# Reading a binding site on a ketosteroid isomerase-related protein, one substitution at a time

An arginine close to the start of the target chain is the most distinctive residue of this site. It projects a positive charge into the middle of an antibody interface, while several of its neighbors on the target are acidic. A binder here meets both kinds of charge at once.

The target is a ketosteroid isomerase-related protein from Actinomycetes, and the sequence may be only one domain of it. The binder is an antibody Fv. Nothing here was measured at the bench: every structure and every outcome below is computed.

Target: MSAIRTTITPADVAHRWAAAWSAPTPDAFVDLYAEDGEYFDVTFGVRRRGHDLIATRHRLWHAAVSDCGMTVDDVHTGDGFVVVEVTGRGTFSGDDLGGGKMKATGKPFSGRSVAVLVLNPELEIVSCREYYDRAVMPGGAATPFGE

Starting design, heavy chain then light chain: VH: EVKLHQSGAELVNPGASVKISCKAPGYTRKKNIIEWVKQRPGHGLEWIGEIDIKDGKTNYNEKFKDKATFTADTSSNTAYMQLSSLTSDDSAVYYCAKGFITYWGQGTTVTVSS VL: DIELTQSPSSMYASLGERVTITCKASQDVNKHLNWFQQKPGKSPKTLIYHASWLADGVPSRFSGSGSGQDYSLIISSLEFEDMGIYYCLQLNDTTATFGGGTKLELK

The two are predicted to dock like this:
């Protein structure tokens, strides 16, 4: 491998993205994004553009959720993007979320999430859209699976 | 959008040196890798090497390691390539590129006079 | 160094014709392969990166495919503006290398 060039695959980006959520600091997470990249938490309806705001999202999540972890269930590669299916877990025992409107439950949770990662030629994330059910992750509520 | 701007054309004497610049977008936290490419008239493209503007680390094509020297100025986001001991074989268009050679500069023509 | 062999080295084709240009690597380049178009007196223009991903602003008649050692650039229906020289490039190794080029001219 080049001493200064990184020769990773699009699938490697997805795995690094999931692993970086488990890391206690935002460095590995923000480093995956282009300098002007965007993280869109579709579930909370919040867009964060640029490394400083993306780092803030990571810090807020870790301040709310102890023992935060994310494991990859599957990865799908398309032209210019990857989709990663993950299982997120932790305990919602820290700070409230959503400006205080979502109160910490004090309870453990485990829930599925999916993210769409749009990549530039350097395989940096220019856009991430993450979809999940906040009543389950981090809310901890059981999600109905039909009738 | 990535835009690269190179310094202007050079007419130089044999045996002299020349220094070409390539101004890149400003990044504050990330690697900022610039590739250098040579194209002689009527010839294909040759990779010369690369430099990371952020930390100055370089990687040279062995063919060019005694010809080209890369430097960078992080504060101005500018990469430089110096070509030494110029001969007629060094007359070429020199490109800088970024994004793993997906964004190209406009080229700098170097002409070594007879 | 990884050698890239482009075929053909030159060709003539008619407007509307399907054109295929190949790039064979001396070893697996793991889809770290770009395609460029260059017109006389101009900088190269990136068409395809990561073997098959179409660069922004490139017409959909261009496509790339391949894996391992064998890669192709396809123009589904040749247009007048597609004249030029086409190059492949691999970046899988410490030393990046270009193919020798394919000159495409209209009949």
């Amino acid at each position: 491998m080049s001493a200064i060039r990184t020769t990773i695959t699009p699938a490697d980006v997805a795995h690094r993205w999931a692993a970086a959520w488990s890391a206690p600091t935002p460095d590995a997470f923000v480093d995956l994004y282009a300098e002007d990249g965007e993280y869109f938490d579709v579930t909370f309806g919040v867009r964060r553009r640029g490394h400083d705001l993306i780092a803030t999202r990571h810090r807020l999540w870790h301040a709310a959720v102890s023992d935060c972890g994310m494991t990859v269930d599957d990865v799908h590669t398309g032209d210019g993007f990857v989709v990663v299916e993950v299982t997120g877990r932790g305990t919602f025992s820290g700070d409230d979320l959503g400006g205080g409107k979502m109160k910490a439950t004090g309870k453990p949770f485990s829930g599925r999430s999916v993210a769409v990662l749009v990549l530039n030629p350097e395989l940096e994330i220019v856009s991430c859209r993450e979809y999940y059910d906040r009543a389950v992750m981090p809310g901890g509520a059981a999600t109905p699976f039909g009738e | 959008e990535v835009k690269l701007h190179q310094s202007g054309a050079e007419l130089v004497n044999p045996g002299a040196s020349v220094k070409i610049s390539c101004k890149a977008p400003g990044y504050t936290r990330k690697k900022n890798i610039i590739e250098w490419v040579k194209q002689r008239p009527g010839h294909g493209l040759e990779w010369i090497g690369e430099i990371d503007i952020k930390d100055g680390k370089t990687n040279y094509n062995e063919k060019f390691k005694d010809k080209a020297t890369f430097t960078a100025d992080t504060s101005s986001n500018t990469a430089y390539m110096q070509l030494s001991s110029l001969t007629s074989d060094d007359s070429a268009v020199y490109y800088c590129a970024k994004g793993f050679i997906t964004y190209w500069g406009q080229g700098t023509t170097v002409t070594v006079s007879s | 160094d990884i050698e890239l062999t482009q075929s053909p080295s030159s060709m003539y084709a008619s407007l509307g014709e399907r054109v295929t240009i190949t790039c064979k690597a001396s070893q697996d380049v793991n889809k770290h392969l770009n395609w460029f178009q260059q017109k006389p007196g101009k900088s190269p223009k990136t068409l395809i990166y990561h073997a098959s991903w179409l660069a922004d602003g490139v017409p959909s008649r261009f496509s790339g495919s391949g894996s391992g050692q064998d890669y192709s650039l396809i123009i589904s229906s040749l247009e007048f503006e597609d004249m030029g020289i086409y190059y492949c490039l691999q970046l899988n190794d410490t030393t990046a290398t270009f193919g020798g080029g394919t000159k495409l001219e209209l009949k």

Numbering runs sequentially along each chain. The central arginine is target R5. In the starting model it formed salt bridges with heavy-chain E35 and E50, and the light-chain loop at L91, D93 and T94 held it through backbone hydrogen bonds. Heavy-chain CDR-H1 (T28, R29, K30) lay along target E35, H51, D52 and E124. Light-chain W53 rested in a mostly greasy patch of P10, G80, L119 and L123. Each step below is compared with the best design so far.

## Step 1: heavy-chain T28H and K30F

Taken together, heavy-chain T28H and K30F appeared to disfavor binding in the prediction. Both residues sit in CDR-H1. T28 had hydrogen-bonded to target E35 through both its backbone and its side chain, and H28 kept neither bond. K30 had formed a salt bridge with target E124 and reached the backbone of D31 and Y33, whereas F30 had no steady contact. A likely reason is that phenylalanine brings no charge to answer an acidic patch. The starting design remained the best so far.

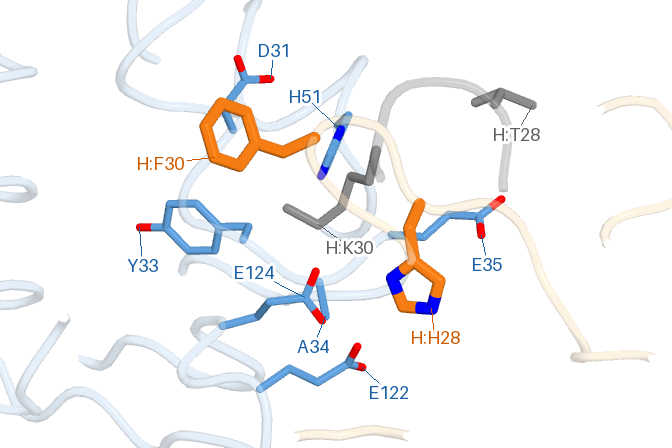
Close-up of heavy-chain T28H and K30F, with the old side chains in gray, the new ones in orange and target residues including E35, H51 and E124 in blue. Dashes in these pictures mark polar contacts in a single prediction; some don't hold up in repeat predictions, and the text doesn't count them.

## Step 2: heavy-chain T28Y and E35D

Mutant: heavy-chain T28Y with E35D; predicted classification: affinity-reducing. Y28 lost both hydrogen bonds to target E35 and found no steady partner. Heavy-chain E35, at the end of CDR-H1, had a salt bridge with target R5, and the shorter D35 kept it. The clearest loss was therefore at position 28, perhaps because the bulky tyrosine fitted less well than the small threonine, though the pair was only modelled together. Neither change was kept.

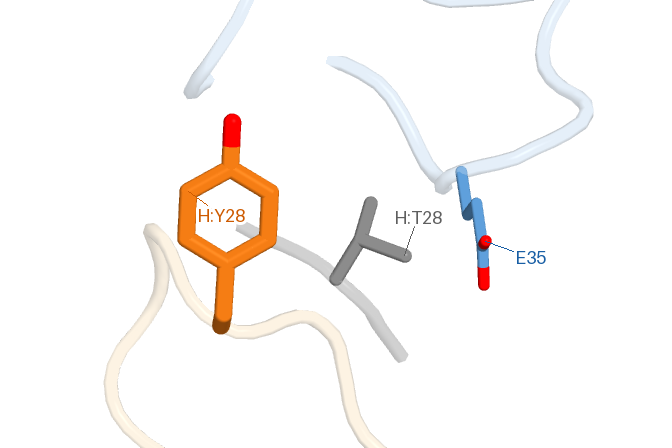
Close-up of heavy-chain T28Y beside target E35.

## Step 3: heavy-chain K98Y and T102W

Heavy-chain K98Y and T102W together seemed to diminish affinity severely, by prediction. Both positions are in CDR-H3. K98 had formed a salt bridge with target E122, and T102 had rested against P121. The variant could not be placed reliably on the target, so its new contacts can't be read. One plausible reading is that two large aromatic rings crowded a loop that had held a lysine and a small threonine, with the charge facing E122 lost as well. The best design so far was unchanged.

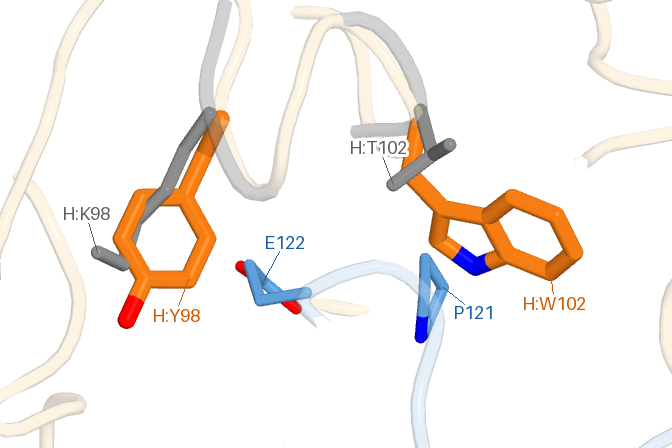
Close-up of heavy-chain K98Y and T102W, with target P121 and E122.

## Step 4: light-chain H32K and N92Q

The light-chain H32K and N92Q variant of the binder was predicted to gain affinity. H32, in CDR-L1, had only rested against target T7, while K32 hydrogen-bonded to the T7 backbone. N92, in CDR-L3, had grazed T7, and Q92 made no steady contact. Nearby, light-chain H50 exchanged its contact with target P10 for a hydrogen bond to the backbone of P121. The longer, flexible lysine probably helped by reaching a polar partner, but the two changes were not separated. Both were carried forward.

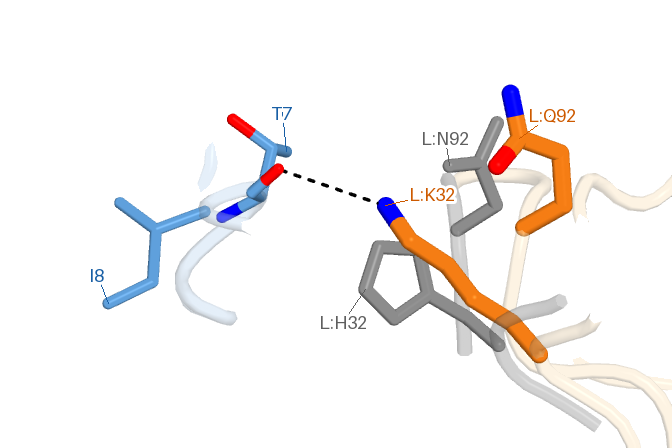
Close-up of light-chain H32K and N92Q, with target T7 and I8.

## Step 5: heavy-chain E50Y and light-chain W53F

After heavy-chain E50Y and light-chain W53F, the binder was predicted to bind more loosely. E50, in CDR-H2, had paired its charge with target R5. Y50 still touched R5 and hydrogen-bonded to the backbone of A3 and R5, but the salt bridge was gone. In CDR-L2, F53 stayed against P10, D79 and G80 yet no longer reached L119 or L123. Losing a negative charge opposite an arginine is a reasonable explanation, with the smaller ring possibly adding to it. Both positions stayed as they were.

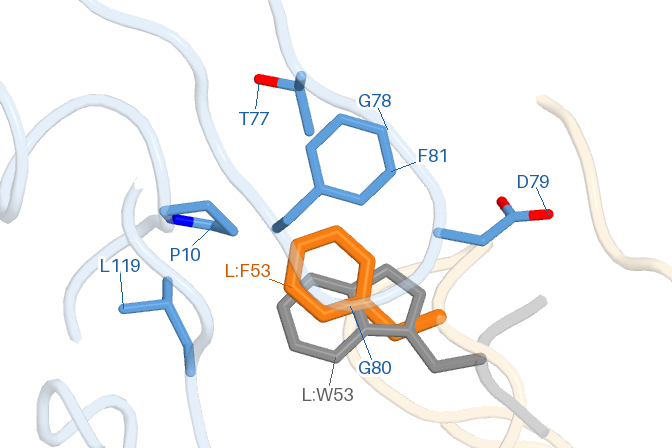
Close-up of light-chain W53F, with target P10, D79, G80 and L119 among the residues shown.

## Step 6: heavy-chain T28D and R29N

Taken together, heavy-chain T28D and R29N appeared to disfavor binding in the model. In the design carried from step 4, T28 rested against target E35 and R29 formed a salt bridge with D31. D28 only skimmed E35, and N29 held nothing steadily. The inference is simple: one change set an acid beside an acid, and the other removed a positive charge from an acidic neighborhood. The model can't say which mattered more. The design from step 4 still led.

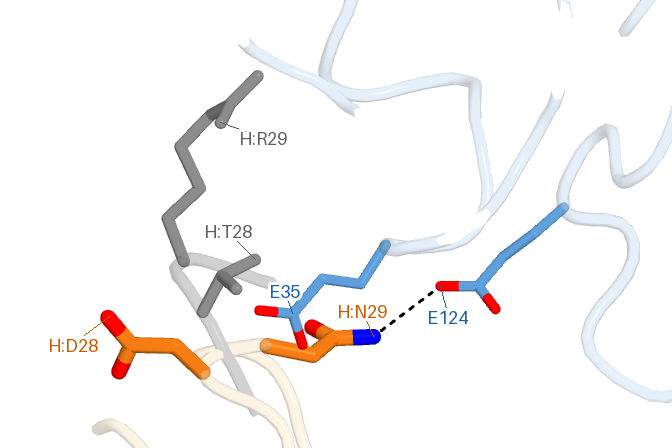
Close-up of heavy-chain T28D and R29N, with the old binder laid onto the new pose and target E35 and E124 shown.

## Step 7: heavy-chain K30E and light-chain W53H

Mutant: heavy-chain K30E with light-chain W53H; predicted classification: strongly affinity-reducing. K30 had bridged to target E124 and hydrogen-bonded to the backbone of Y33. W53 had covered P10, D79, G80, L119 and L123. No trustworthy placement came out for the variant, so there are no new contacts to compare. Reversing the charge opposite E124 would be expected to cause repulsion, and histidine offers less surface than tryptophan. The two effects remain entangled, and neither substitution was kept.

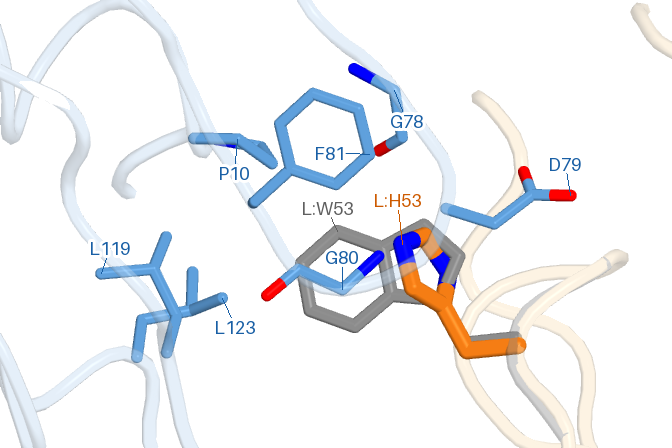
Close-up of light-chain W53H, with the variant laid onto the earlier design's pose and target P10, G80, L119 and L123 among the residues shown.

## Step 8: heavy-chain Y103L and light-chain A96L

Heavy-chain Y103L and light-chain A96L together seemed to diminish affinity, by prediction. Y103, late in CDR-H3, had lain against target P121, and L103 lost that contact. A96, in CDR-L3, had just brushed target R5. L96 pressed against R5 more fully, but neighboring L91 stopped doing so. The new leucine may simply have taken over L91's place while the aromatic contact with the proline disappeared. The best design so far did not change.

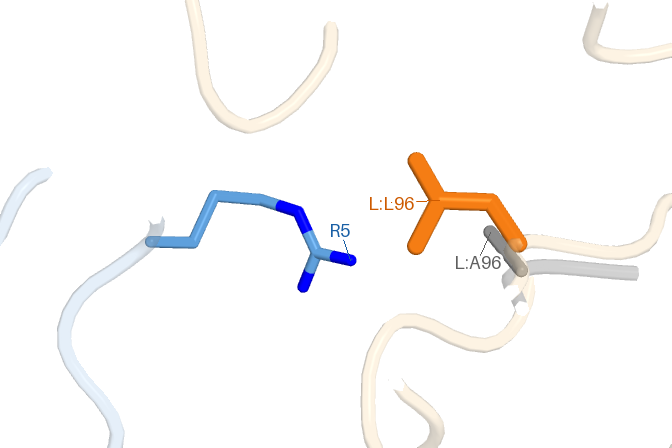
Close-up of light-chain A96L beside target R5.

## Step 9: light-chain H50F and S52G

The light-chain H50F and S52G variant of the binder was predicted to lose affinity. Both residues belong to CDR-L2. H50 had hydrogen-bonded to the backbone of target P121 and rested against L123. F50 kept L123 and added P10, but gave up the hydrogen bond. S52 had hydrogen-bonded to D79, which G52, having no side chain, could not do. Two polar contacts were traded for a little more greasy contact, which probably explains the result. Neither change went forward.

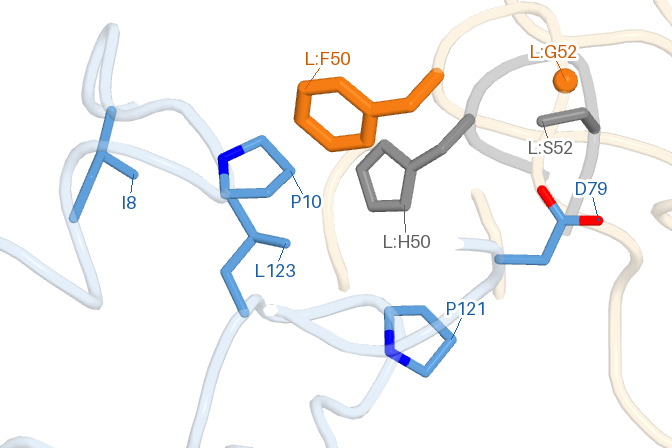
Close-up of light-chain H50F and S52G, with target P10, D79, P121 and L123 among the residues shown.

## Step 10: heavy-chain Y27R and F100L

After heavy-chain Y27R and F100L, the binder was predicted to bind more tightly. Y27, at the start of CDR-H1, had only grazed target E35, while R27 formed salt bridges with both E122 and E124. In CDR-H3, L100 kept the same neighbors as F100: R5, T6 and E122. The contacts therefore point toward the new arginine, a positive charge paired with two acids, although F100L was never modelled alone. Both substitutions joined H32K and N92Q in the best design so far.

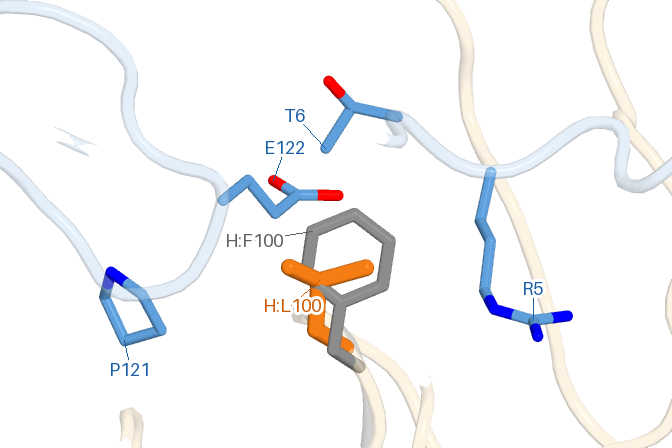
Close-up of heavy-chain F100L, with target R5, T6, P121 and E122.

## Step 11: heavy-chain T28A and light-chain L91T

Taken together, heavy-chain T28A and light-chain L91T appeared to disfavor binding in the prediction. A28 kept the backbone hydrogen bond to target E35 but lost the one made by the threonine side chain. L91, in CDR-L3, had rested against R5 and hydrogen-bonded to it through its backbone; T91 only brushed it. Each change removed contact, and the smaller, more polar threonine probably covered R5 less well than leucine. The design from step 10 stayed in place.

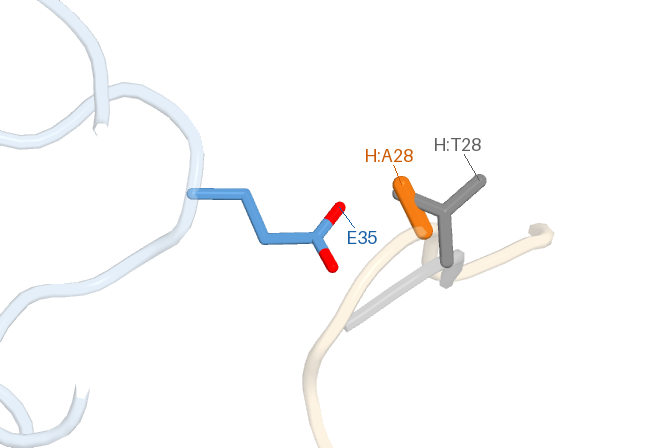
Close-up of heavy-chain T28A beside target E35.

## Step 12: heavy-chain G99R and light-chain L91Y

Mutant: heavy-chain G99R with light-chain L91Y; predicted classification: strongly affinity-reducing. G99, in CDR-H3, had lightly touched target P121 and E122. R99 gained a hydrogen bond to the T6 backbone, but heavy-chain R27 lost its salt bridges with E122 and E124. Y91 also gave up L91's hold on R5. Replacing glycine with a long, charged side chain may have disturbed the loop's neighbors, though L91Y could share the blame. Both were dropped.

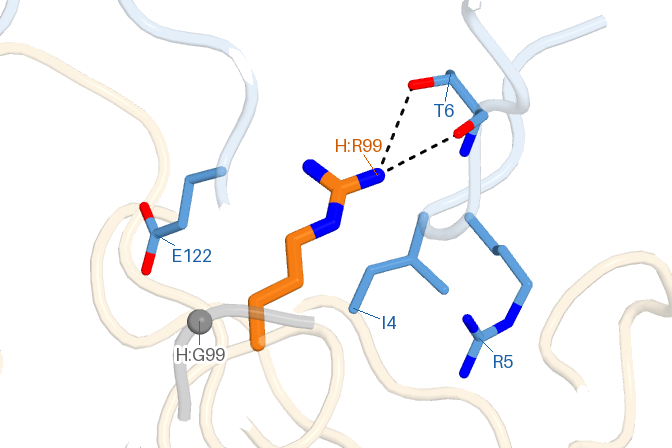
Close-up of heavy-chain G99R, with target I4, R5, T6 and E122.

## Step 13: heavy-chain R27Y and N59D

Heavy-chain R27Y and N59D together seemed to diminish affinity, by prediction. The first restored the original tyrosine, which again only grazed target E35, and the salt bridges to E122 and E124 went with the arginine. N59, in CDR-H2, had lightly touched the stretch from M1 to R5, and D59 did much the same with fewer neighbors. Losing the positive charge at 27 is the likelier cause, in keeping with step 10, but N59D was present too. R27 and N59 were retained.

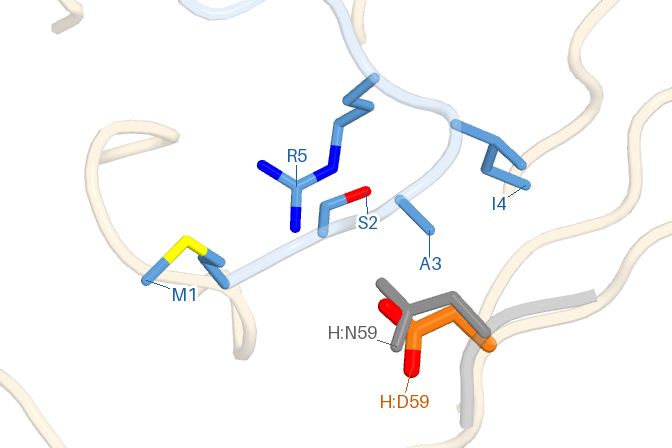
Close-up of heavy-chain N59D, with target M1, S2, A3, I4 and R5.

## Step 14: heavy-chain N59I and light-chain W53N

The heavy-chain N59I and light-chain W53N variant of the binder was predicted to lose affinity. I59 made firmer contact with target M1. N53, however, kept only D79 from tryptophan's neighbors, leaving P10, G80, L119 and L123. A small polar side chain is a poor substitute for a large aromatic one on such a greasy patch, which probably outweighed any gain at M1. The best design so far remained the one from step 10.

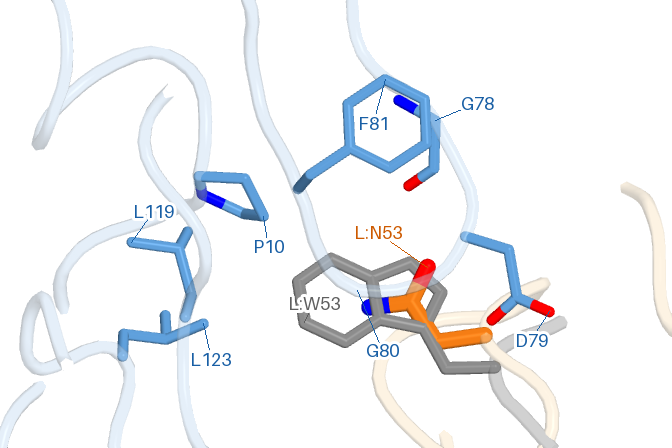
Close-up of light-chain W53N, with target P10, D79, G80, L119 and L123 among the residues shown.

## Step 15: heavy-chain G99Y and light-chain H50M

After heavy-chain G99Y and light-chain H50M, the binder was predicted to bind much more loosely. Y99 did settle against target P121 and E122, but heavy-chain Y103 lost its own contact with P121. M50 lost both the hydrogen bond to the P121 backbone and the contact with L123. The added ring may have displaced Y103, while methionine could not replace histidine's polar contact. The contacts alone don't fully account for so large a drop. Neither substitution was kept.

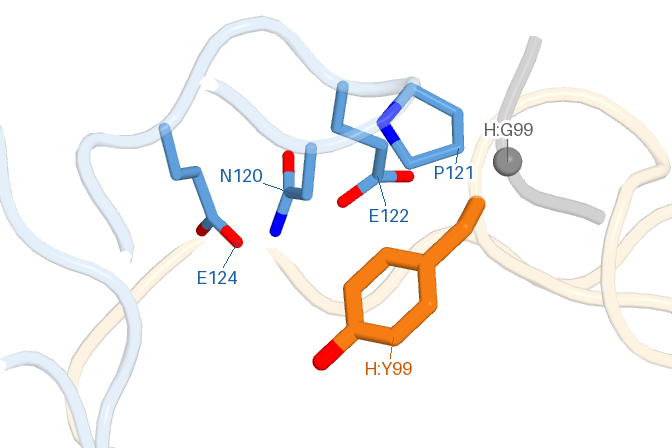
Close-up of heavy-chain G99Y, with target N120, P121, E122 and E124.

## Step 16: heavy-chain R29Y and light-chain K32N

Taken together, heavy-chain R29Y and light-chain K32N appeared to disfavor binding strongly in the model. R29 had formed a salt bridge with target D52 and rested against H51. Y29 kept H51 and hydrogen-bonded to D52, but without a charge. N32 only skimmed T7 and I8, losing the hydrogen bond that K32 made to the T7 backbone. The shared theme is a positive side chain replaced by a neutral one, near acids in the case of R29. Both were left out.

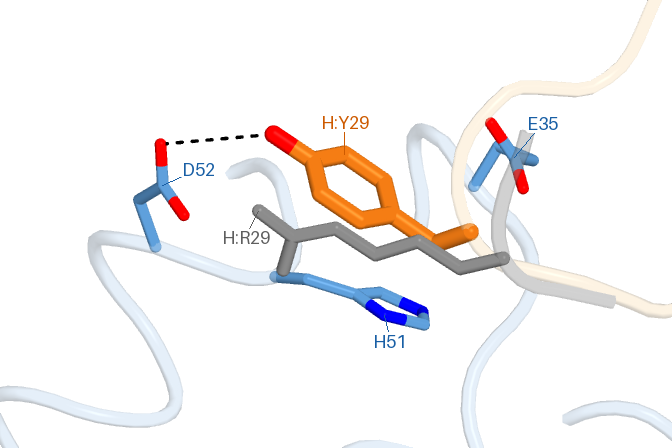
Close-up of heavy-chain R29Y, with target E35, H51 and D52.

## The best design overall

The best design overall was the one from step 10. It carries heavy-chain Y27R and F100L with light-chain H32K and N92Q, and is predicted to bind far better than the start.

Best design, heavy chain then light chain: VH: EVKLHQSGAELVNPGASVKISCKAPGRTRKKNIIEWVKQRPGHGLEWIGEIDIKDGKTNYNEKFKDKATFTADTSSNTAYMQLSSLTSDDSAVYYCAKGLITYWGQGTTVTVSS VL: DIELTQSPSSMYASLGERVTITCKASQDVNKKLNWFQQKPGKSPKTLIYHASWLADGVPSRFSGSGSGQDYSLIISSLEFEDMGIYYCLQLQDTTATFGGGTKLELK

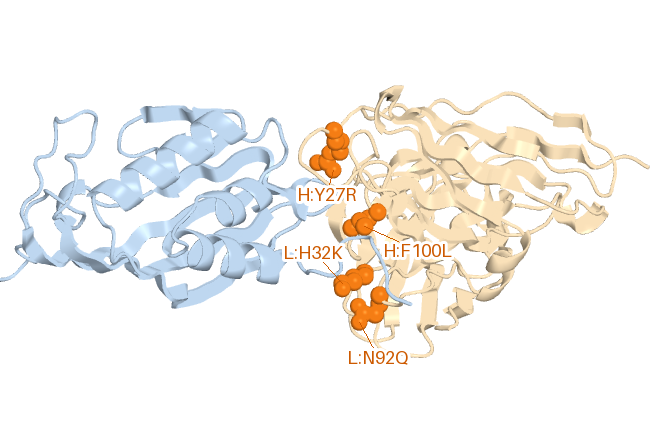
The whole final complex, with the target in pale blue, the binder in pale orange and the side chains that differ from the start as orange spheres.

## What this target wants from a binder

The predictions favor positive charge along heavy-chain CDR-H1. Arginine at 27, arginine at 29 and lysine at 30 face target E122, E124, D52 and their neighbors, and every neutral or acidic replacement tried at 29 and 30 fared worse. Threonine at 28 also looks worth keeping: histidine, tyrosine, aspartate and alanine all lost its side-chain hydrogen bond or contact with target E35, though always alongside another change.

Around target R5, the predictions favor an acid at heavy-chain 50 and leucine at light-chain 91. In CDR-L2, they favor tryptophan at 53, where phenylalanine, histidine and asparagine all came with losses, and histidine at 50, which pairs a polar contact with a greasy one. Lysine at light-chain 32 looks useful for reaching the T7 backbone.

In CDR-H3, the predictions favor avoiding bulk at glycine 99 and keeping lysine 98, threonine 102 and tyrosine 103, although 98 and 102 were changed only together. Every substitution came with a partner, so these are leanings about positions, not isolated effects.